The target is the VapC45 PIN like domain-containing protein from Rhodospirillales.

Target sequence: MKFVFDEHLPPRLAKAIGVLAENEPYEIDHLRSLYPAGTKDLQWIPELGRQEGCVFISEDRRIRTRPAEKEALRASGLVGFFLAKGWNQEGLWERAALLIRWWPRIVATASSARPGDQFEVPHRSTPSDLKAPRR

Starting minibinder sequence: GEAEELIEKIEEKLIKRLKKAMKYLKKEIEAEEEEGEEEDDDEREFAMQMYKVLEKVYEEMKAEREKQQ

A model of the two together, with the target as the first chain:
Amino acid sequence: MKFVFDEHLPPRLAKAIGVLAENEPYEIDHLRSLYPAGTKDLQWIPELGRQEGCVFISEDRRIRTRPAEKEALRASGLVGFFLAKGWNQEGLWERAALLIRWWPRIVATASSARPGDQFEVPHRSTPSDLKAPRR
Amino acid sequence: GEAEELIEKIEEKLIKRLKKAMKYLKKEIEAEEEEGEEEDDDEREFAMQMYKVLEKVYEEMKAEREKQQ
Repeated sequence: MKFVFDEHLPPRLAKAIGVLAENEPYEIDHLRSLYPAGTKDLQWIPELGRQEGCVFISEDRRIRTRPAEKEALRASGLVGFFLAKGWNQEGLWERAALLIRWWPRIVATASSARPGDQFEVPHRSTPSDLKAPRR
Repeated sequence: GEAEELIEKIEEKLIKRLKKAMKYLKKEIEAEEEEGEEEDDDEREFAMQMYKVLEKVYEEMKAEREKQQ
């Protein structure tokens, strides 16, 4: 299983989670490490969707609302976790602390997700069960 | 249910890993101080900030588990 952070998330955030992923059965990566800056969503979404066990983490709500990108997500089967409004107002280290708190629920949910499941991670300090997925 | 049990197991493992990561980062920070090297100031800053983050999360999770006793 591989978690890929989108371009709108700082690469250092992915690195922070990577500190905790050492010796885990999953990997952490970032779109900027896989693709040049400015690579179109319509290019990387299908490519990641072809990778078994690939999961995407994003703050970019436009991917869920733009018709072409939304259809690409559905068609690709890519599983996604979208950080709710408010996350992008936190500093890097505040987001890291909060994401680490949510990480057990993200991993557990990703382990049982079906292709194309899209989850929203609330902006709150105490983790709870994630809502039913969108498709 | 199975999902709740899985989350609890992952949380227990996370708490242990937080503590191990904090020990590792502290050793790295102390080793760089002894060497007096400037080569990786960005990496040293990352390690120091990450240690603070891990400590904060570790203490929060421990406190929550103590309240559940």

All structures and effects described here come from computational prediction, and none has been measured.

What happens when the binder's second helix takes M to Y at position 50 and V to I at position 57? The predicted effect is strongly negative, so the starting sequence remains the working design. Y50 keeps methionine's contacts with target A16, V19 and W93, reaches I100 and hydrogen-bonds to the backbone of A16. I57 still touches target I100 and R101 but loses A97. The larger side chains may crowd the interface, though their effects cannot be separated.

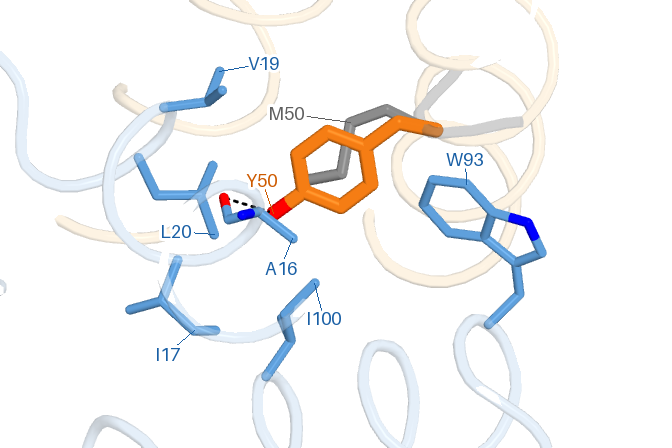
M to Y at binder position 50 near target A16, V19, W93 and I100, with the old side chain gray, the new one orange and target residues blue. These views use one predicted model apiece and draw its polar contacts as dashes; only those that persist from model to model count as bonds in the text.

How does R to W at position 17, in the first helix, fare? It is predicted to impair binding severely and is dropped. Tryptophan lies against target L20 and E22 as arginine does, but lacks its hydrogen bond to the E22 backbone. Binder L18 also loses L20, while binder E43 and F46 lose K15. This site probably suits a polar side chain better than a bulky ring.

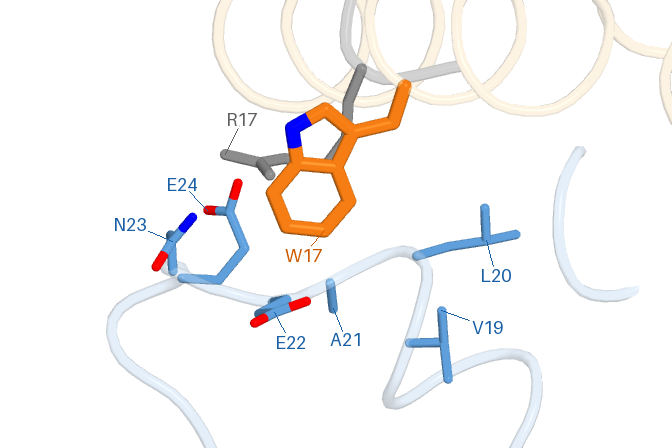
R to W at binder position 17, beside target L20, E22 and E24.

What about D to N at position 42 with E to R at position 45, both in the second helix? The result is a large predicted loss. The original acids only graze target R12, and their replacements make no lasting contact. Binder L18 gains target I100, but the contacts with K15 and the hydrogen bond to the E22 backbone disappear. Making the binder more positive near R12 and K15 may be the cause.

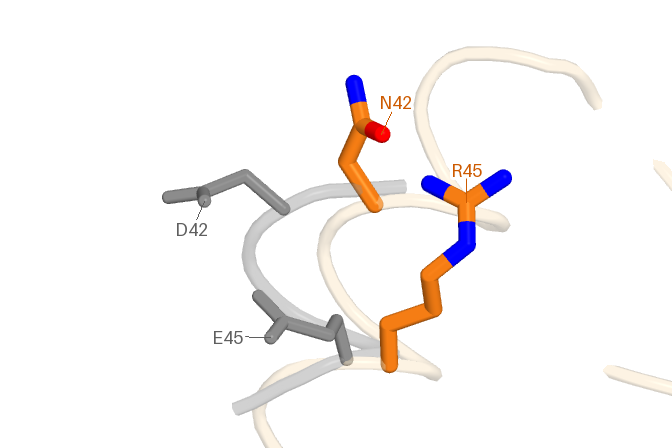
D to N at binder position 42 and E to R at position 45, with the old binder laid onto the new pose.

What follows from E to N at position 11, in the first helix, and E to R at position 64, in the second? Predicted binding falls sharply, and the variant cannot be placed reliably on the target. In the working design, E11 rests on target P104 and E64 forms a salt bridge with target R101. Repulsion between arginines is a plausible explanation, but neither mutation is tested alone.

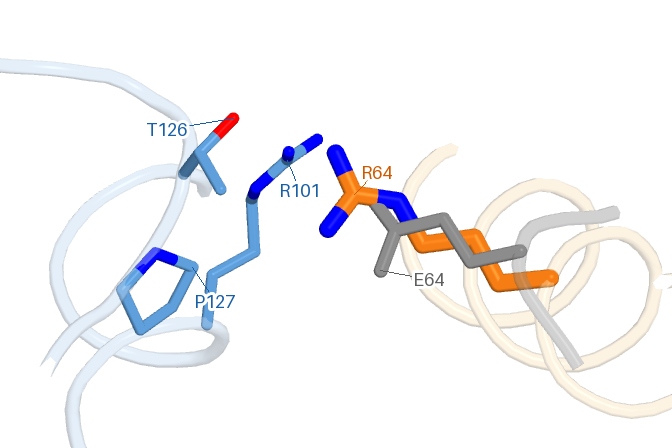
E to R at binder position 64, with target R101, T126 and P127.

What does L to W at position 14, in the first helix, do? It is predicted to improve binding, and this variant becomes the working design. Leucine touches target L20, I100 and P104. Tryptophan keeps these, extends to A21 and W103, and hydrogen-bonds to the backbone of I100. Its broad ring seems to fill this hydrophobic site more fully while supplying an NH donor. The predicted gain comes even though binder E43 and F46 lose target K15.

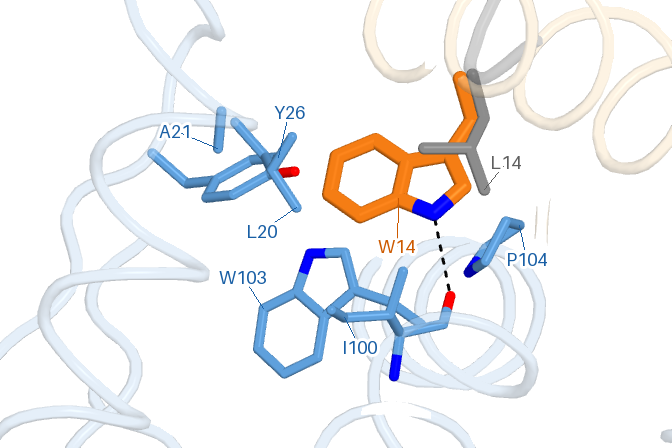
L to W at binder position 14, among target L20, A21, I100, W103 and P104.

How does the first helix respond to Y to R at position 24? Predicted binding is essentially unchanged, and the mutation is not kept. Tyrosine has no steady partner, whereas arginine forms a salt bridge with target E22. Bridges also appear from binder E11 to target R105 and from binder R17 to target E24. Such pairs may add little because water already solvates their charges well.

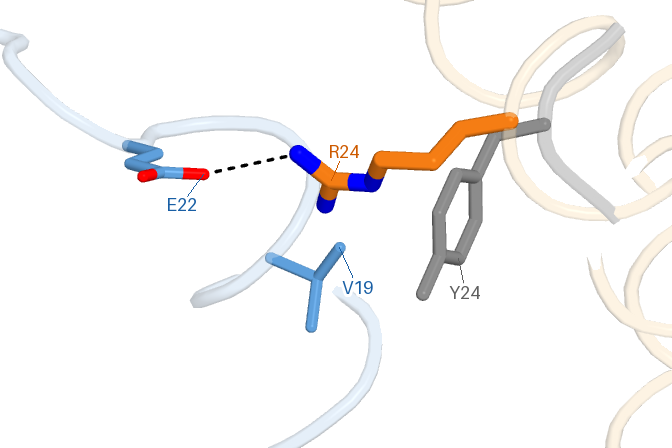
Y to R at binder position 24, near target V19 and E22.

Suppose the first helix takes K to Y at position 13, and the second M to F at position 61? The predicted effect is negative, and both are discarded. Y13 replaces a salt bridge to target E24 with a hydrogen bond and packing, while F61 keeps target R101 and adds P104. The binder recovers its contacts with K15, but W14 loses target A21. A disturbed fit around W14 is possible, though the contacts do not settle the cause.

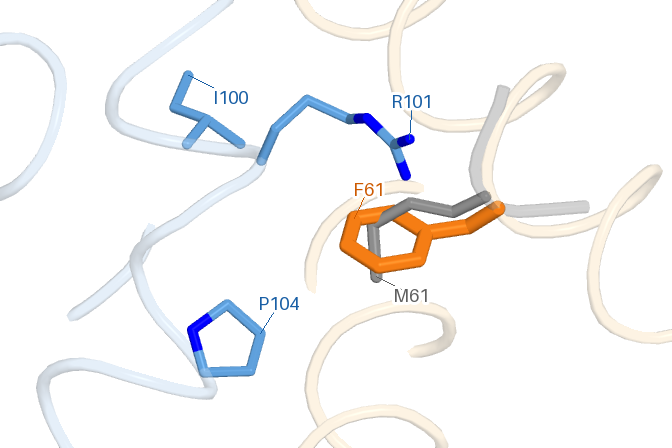
M to F at binder position 61, next to target I100, R101 and P104.

What comes of E to K at position 11, in the first helix, with K to E at position 56, in the second? There is no clear predicted change, so neither is retained. K11 still rests on target P104, although its charge is now near the similarly charged R105. Position 56 has no stable contact either way, and gains and losses elsewhere may offset each other. An acid at position 11 appears dispensable in this combination.

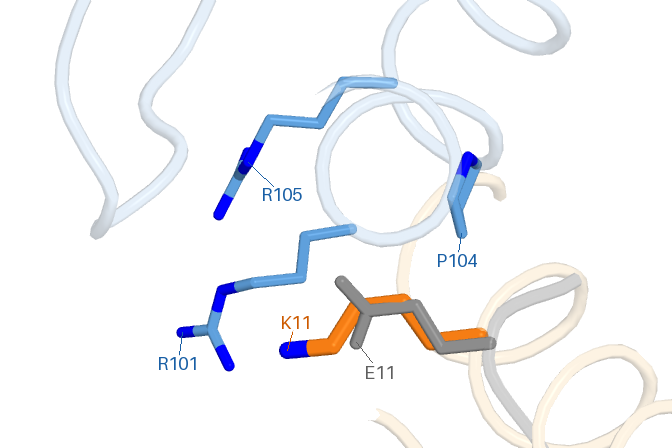
E to K at binder position 11, near target R101, P104 and R105.

Where do K to H at position 13 and R to N at position 17, a turn apart on the first helix, lead? They bring a predicted gain, and both join W14 in the working design. H13 hydrogen-bonds to target E24 in place of lysine's salt bridge. In the preceding design, R17 bonds to the backbones of target L20 and E22; N17 keeps the L20 bond and trades E22 for E24. Binder E43 and F46 regain K15, and binder L18 picks up I100 as W14 and V57 stop packing against it. Compact polar groups may fit this acidic loop well, but the credit belongs to the pair.

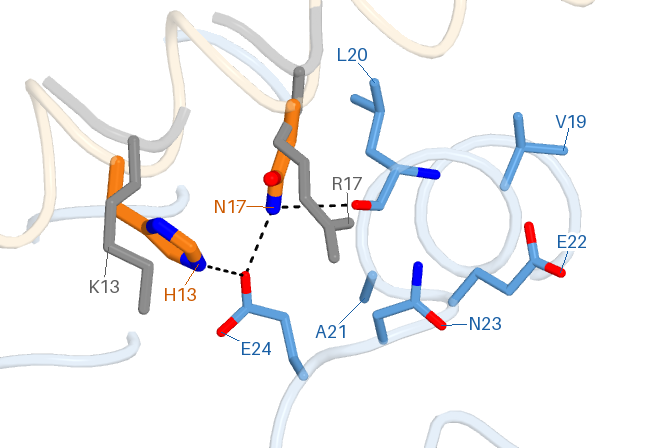
K to H at binder position 13 and R to N at position 17, beside target L20, E22 and E24.

What is the effect of I to M at position 7, in the first helix, with M to L at position 50? Predicted binding holds level, and the working design stands. M7 adds target P104 to isoleucine's contact with R105. L50 keeps target A16, V19 and W93 but no longer reaches L20, and binder F46 loses V19. Both swaps preserve hydrophobic character and approximate size, which may explain the tolerance.

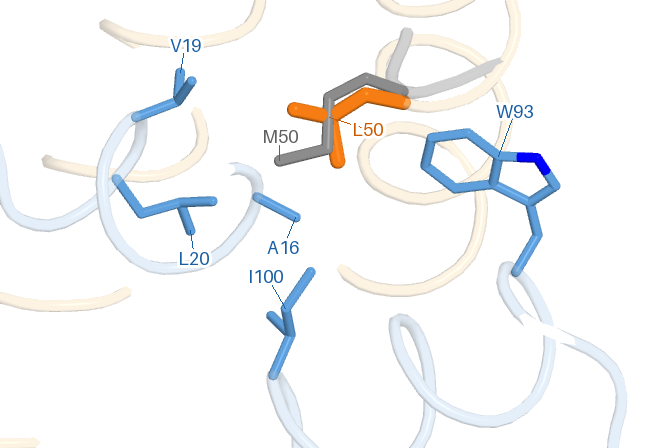
M to L at binder position 50, with target A16, V19, L20 and W93.

And if I to M at position 7 comes with L to I at position 18, also in the first helix? The predicted effect is neutral, and neither is adopted. M7 again reaches target P104, while I18 covers target L20 and I100 just as leucine does. Position 18 seems to accept either branching pattern.

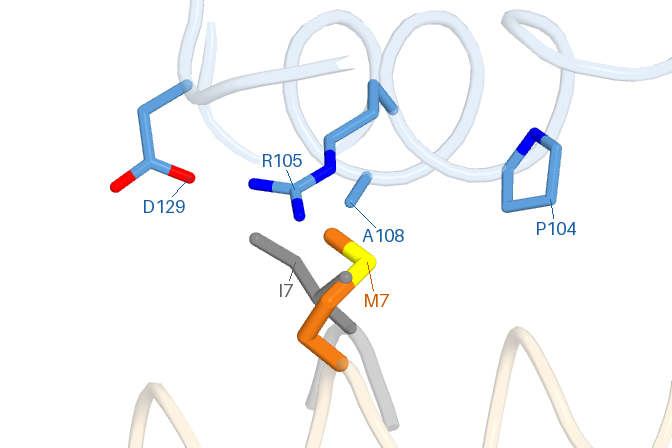
I to M at binder position 7, near target P104, R105 and A108.

How does Y to R at position 24 behave alongside H13 and N17? It makes no appreciable predicted difference, so tyrosine stays. Arginine bridges to target E22 and now also hydrogen-bonds to the backbone of V19. The cost of immobilizing a flexible side chain may cancel what these bonds offer.

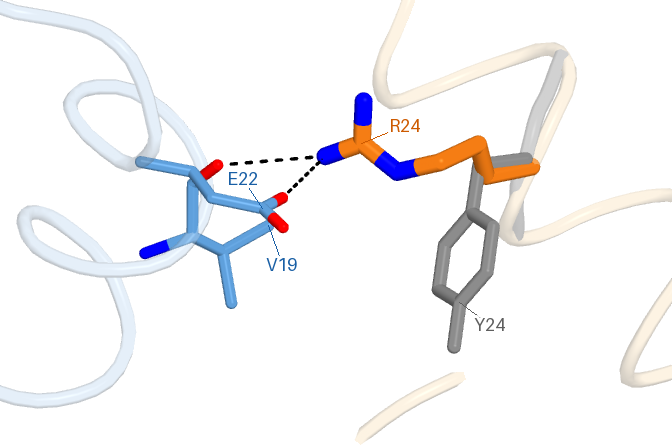
Y to R at binder position 24, with target V19 and E22.

What results from L to T at position 18 together with M to W at position 50? The pair is predicted to impair binding and is set aside. The smaller, polar T18 loses target I100 and only brushes L20. W50 keeps target A16 and W93 but exchanges V19 and L20 for A96 and I100. Binder W14 and V57 regain I100, while the K15 contacts vanish. Poorer coverage of L20, crowding at position 50, or both could be responsible.

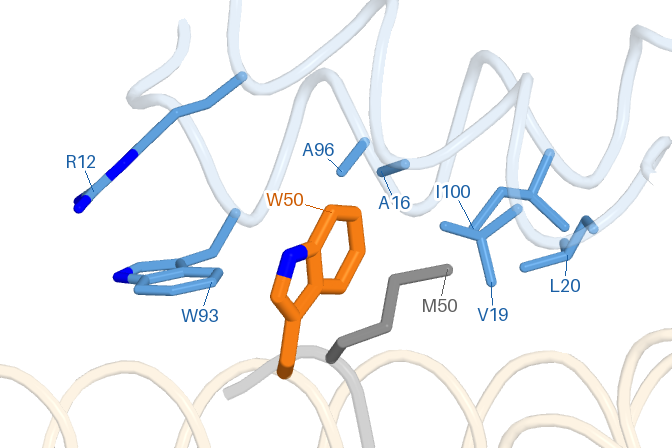
M to W at binder position 50, among target A16, W93, A96 and I100.

What of G to S at position 1, at the binder's N-terminus? The prediction hardly moves, and glycine remains. Neither residue makes sustained contact with the target, so the added hydroxyl presumably has nothing to contribute.

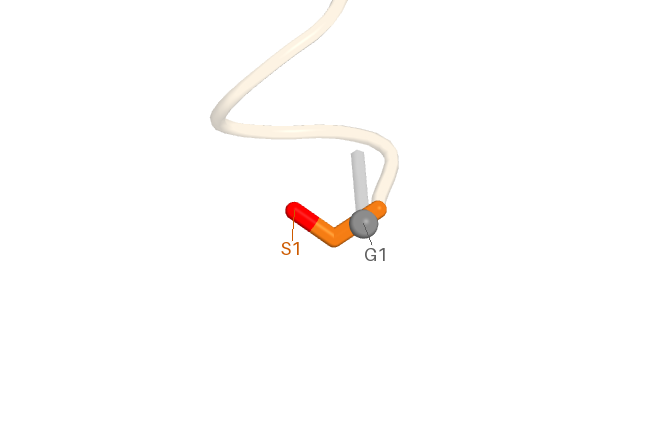
G to S at binder position 1, with no target residue close enough to draw.

How do Q to G at position 49 and M to L at position 50, neighbors in the second helix, perform? They give neither a predicted gain nor a loss and are not carried forward. Glutamine leans on target W93, which glycine scarcely reaches. L50 again gives up target L20 but retains A16, V19 and W93. The glutamine contact seems expendable, perhaps because other residues still cover W93.

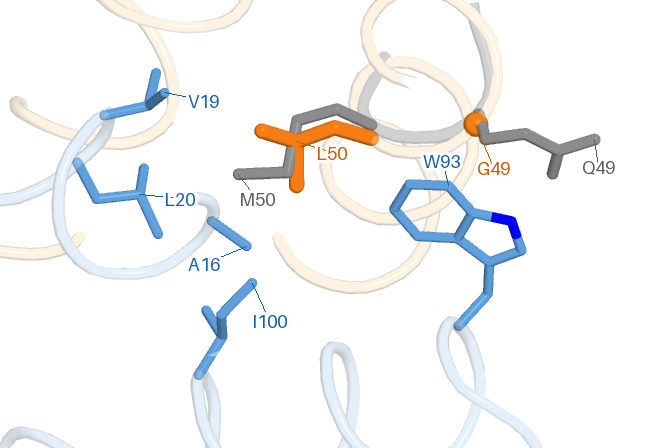
Q to G at binder position 49 and M to L at position 50, near target A16, V19 and W93.

What changes with E to K at position 4, in the first helix, and E to D at position 43, in the second? Predicted binding stays about the same, and both glutamates remain. Position 4 has no steady partner with either charge. D43 preserves the salt bridge to target K15, suggesting that a shorter acid suffices, although binder M61 loses target R101.

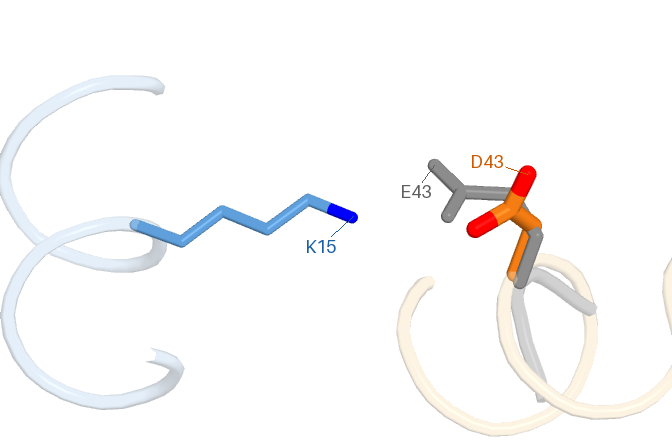
E to D at binder position 43, beside target K15.

What happens when Y to R at position 24 is combined with M to L at position 50? The predicted effect is negligible, leaving the working design unchanged. R24 bonds to target E22 and the V19 backbone, L50 loses target L20, and binder F46 loses V19. This agrees with the other variants carrying either mutation.

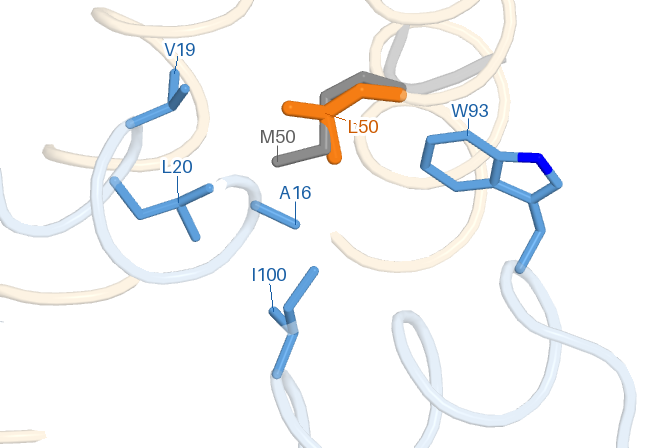
M to L at binder position 50, alongside target A16, V19, L20 and W93.

The best design overall carries H13, W14 and N17. It is predicted to bind better than the starting design, with a confidently modelled interface.

Final sequence: GEAEELIEKIEEHWIKNLKKAMKYLKKEIEAEEEEGEEEDDDEREFAMQMYKVLEKVYEEMKAEREKQQ

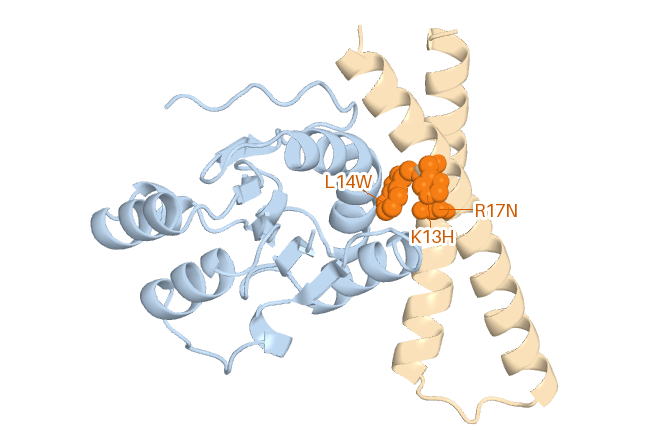
The final complex, with the target pale blue, the binder pale orange and the side chains that differ from the start as orange spheres.

The predictions favor a binder that covers the target's hydrophobic surface and meets its edges with matching polar groups. Tryptophan at binder position 14 has the clearest support, packing against target L20, A21, W103 and P104 and bonding to the I100 backbone. Histidine at 13 and asparagine at 17 are favored together as partners for target E24.

Binder position 50, facing target A16, V19 and W93, suits methionine or leucine, and position 18 suits leucine or isoleucine. Binder I10, F46, V53, L54 and V57 supply further hydrophobic packing, though none is varied alone. Binder acids pair with target K15 from position 43 and with R101 from positions 60 and 64, and D42 hydrogen-bonds with target R12.

The predictions argue most directly against tryptophan at binder position 17. On evidence from paired mutations only, they also discourage large aromatics at 50, threonine at 18, tyrosine at 13 with phenylalanine at 61, and loss of the acids at 42, 45 and 64. Added contacts alone are a poor guide, since arginine at binder position 24 repeatedly forms a salt bridge without a predicted gain.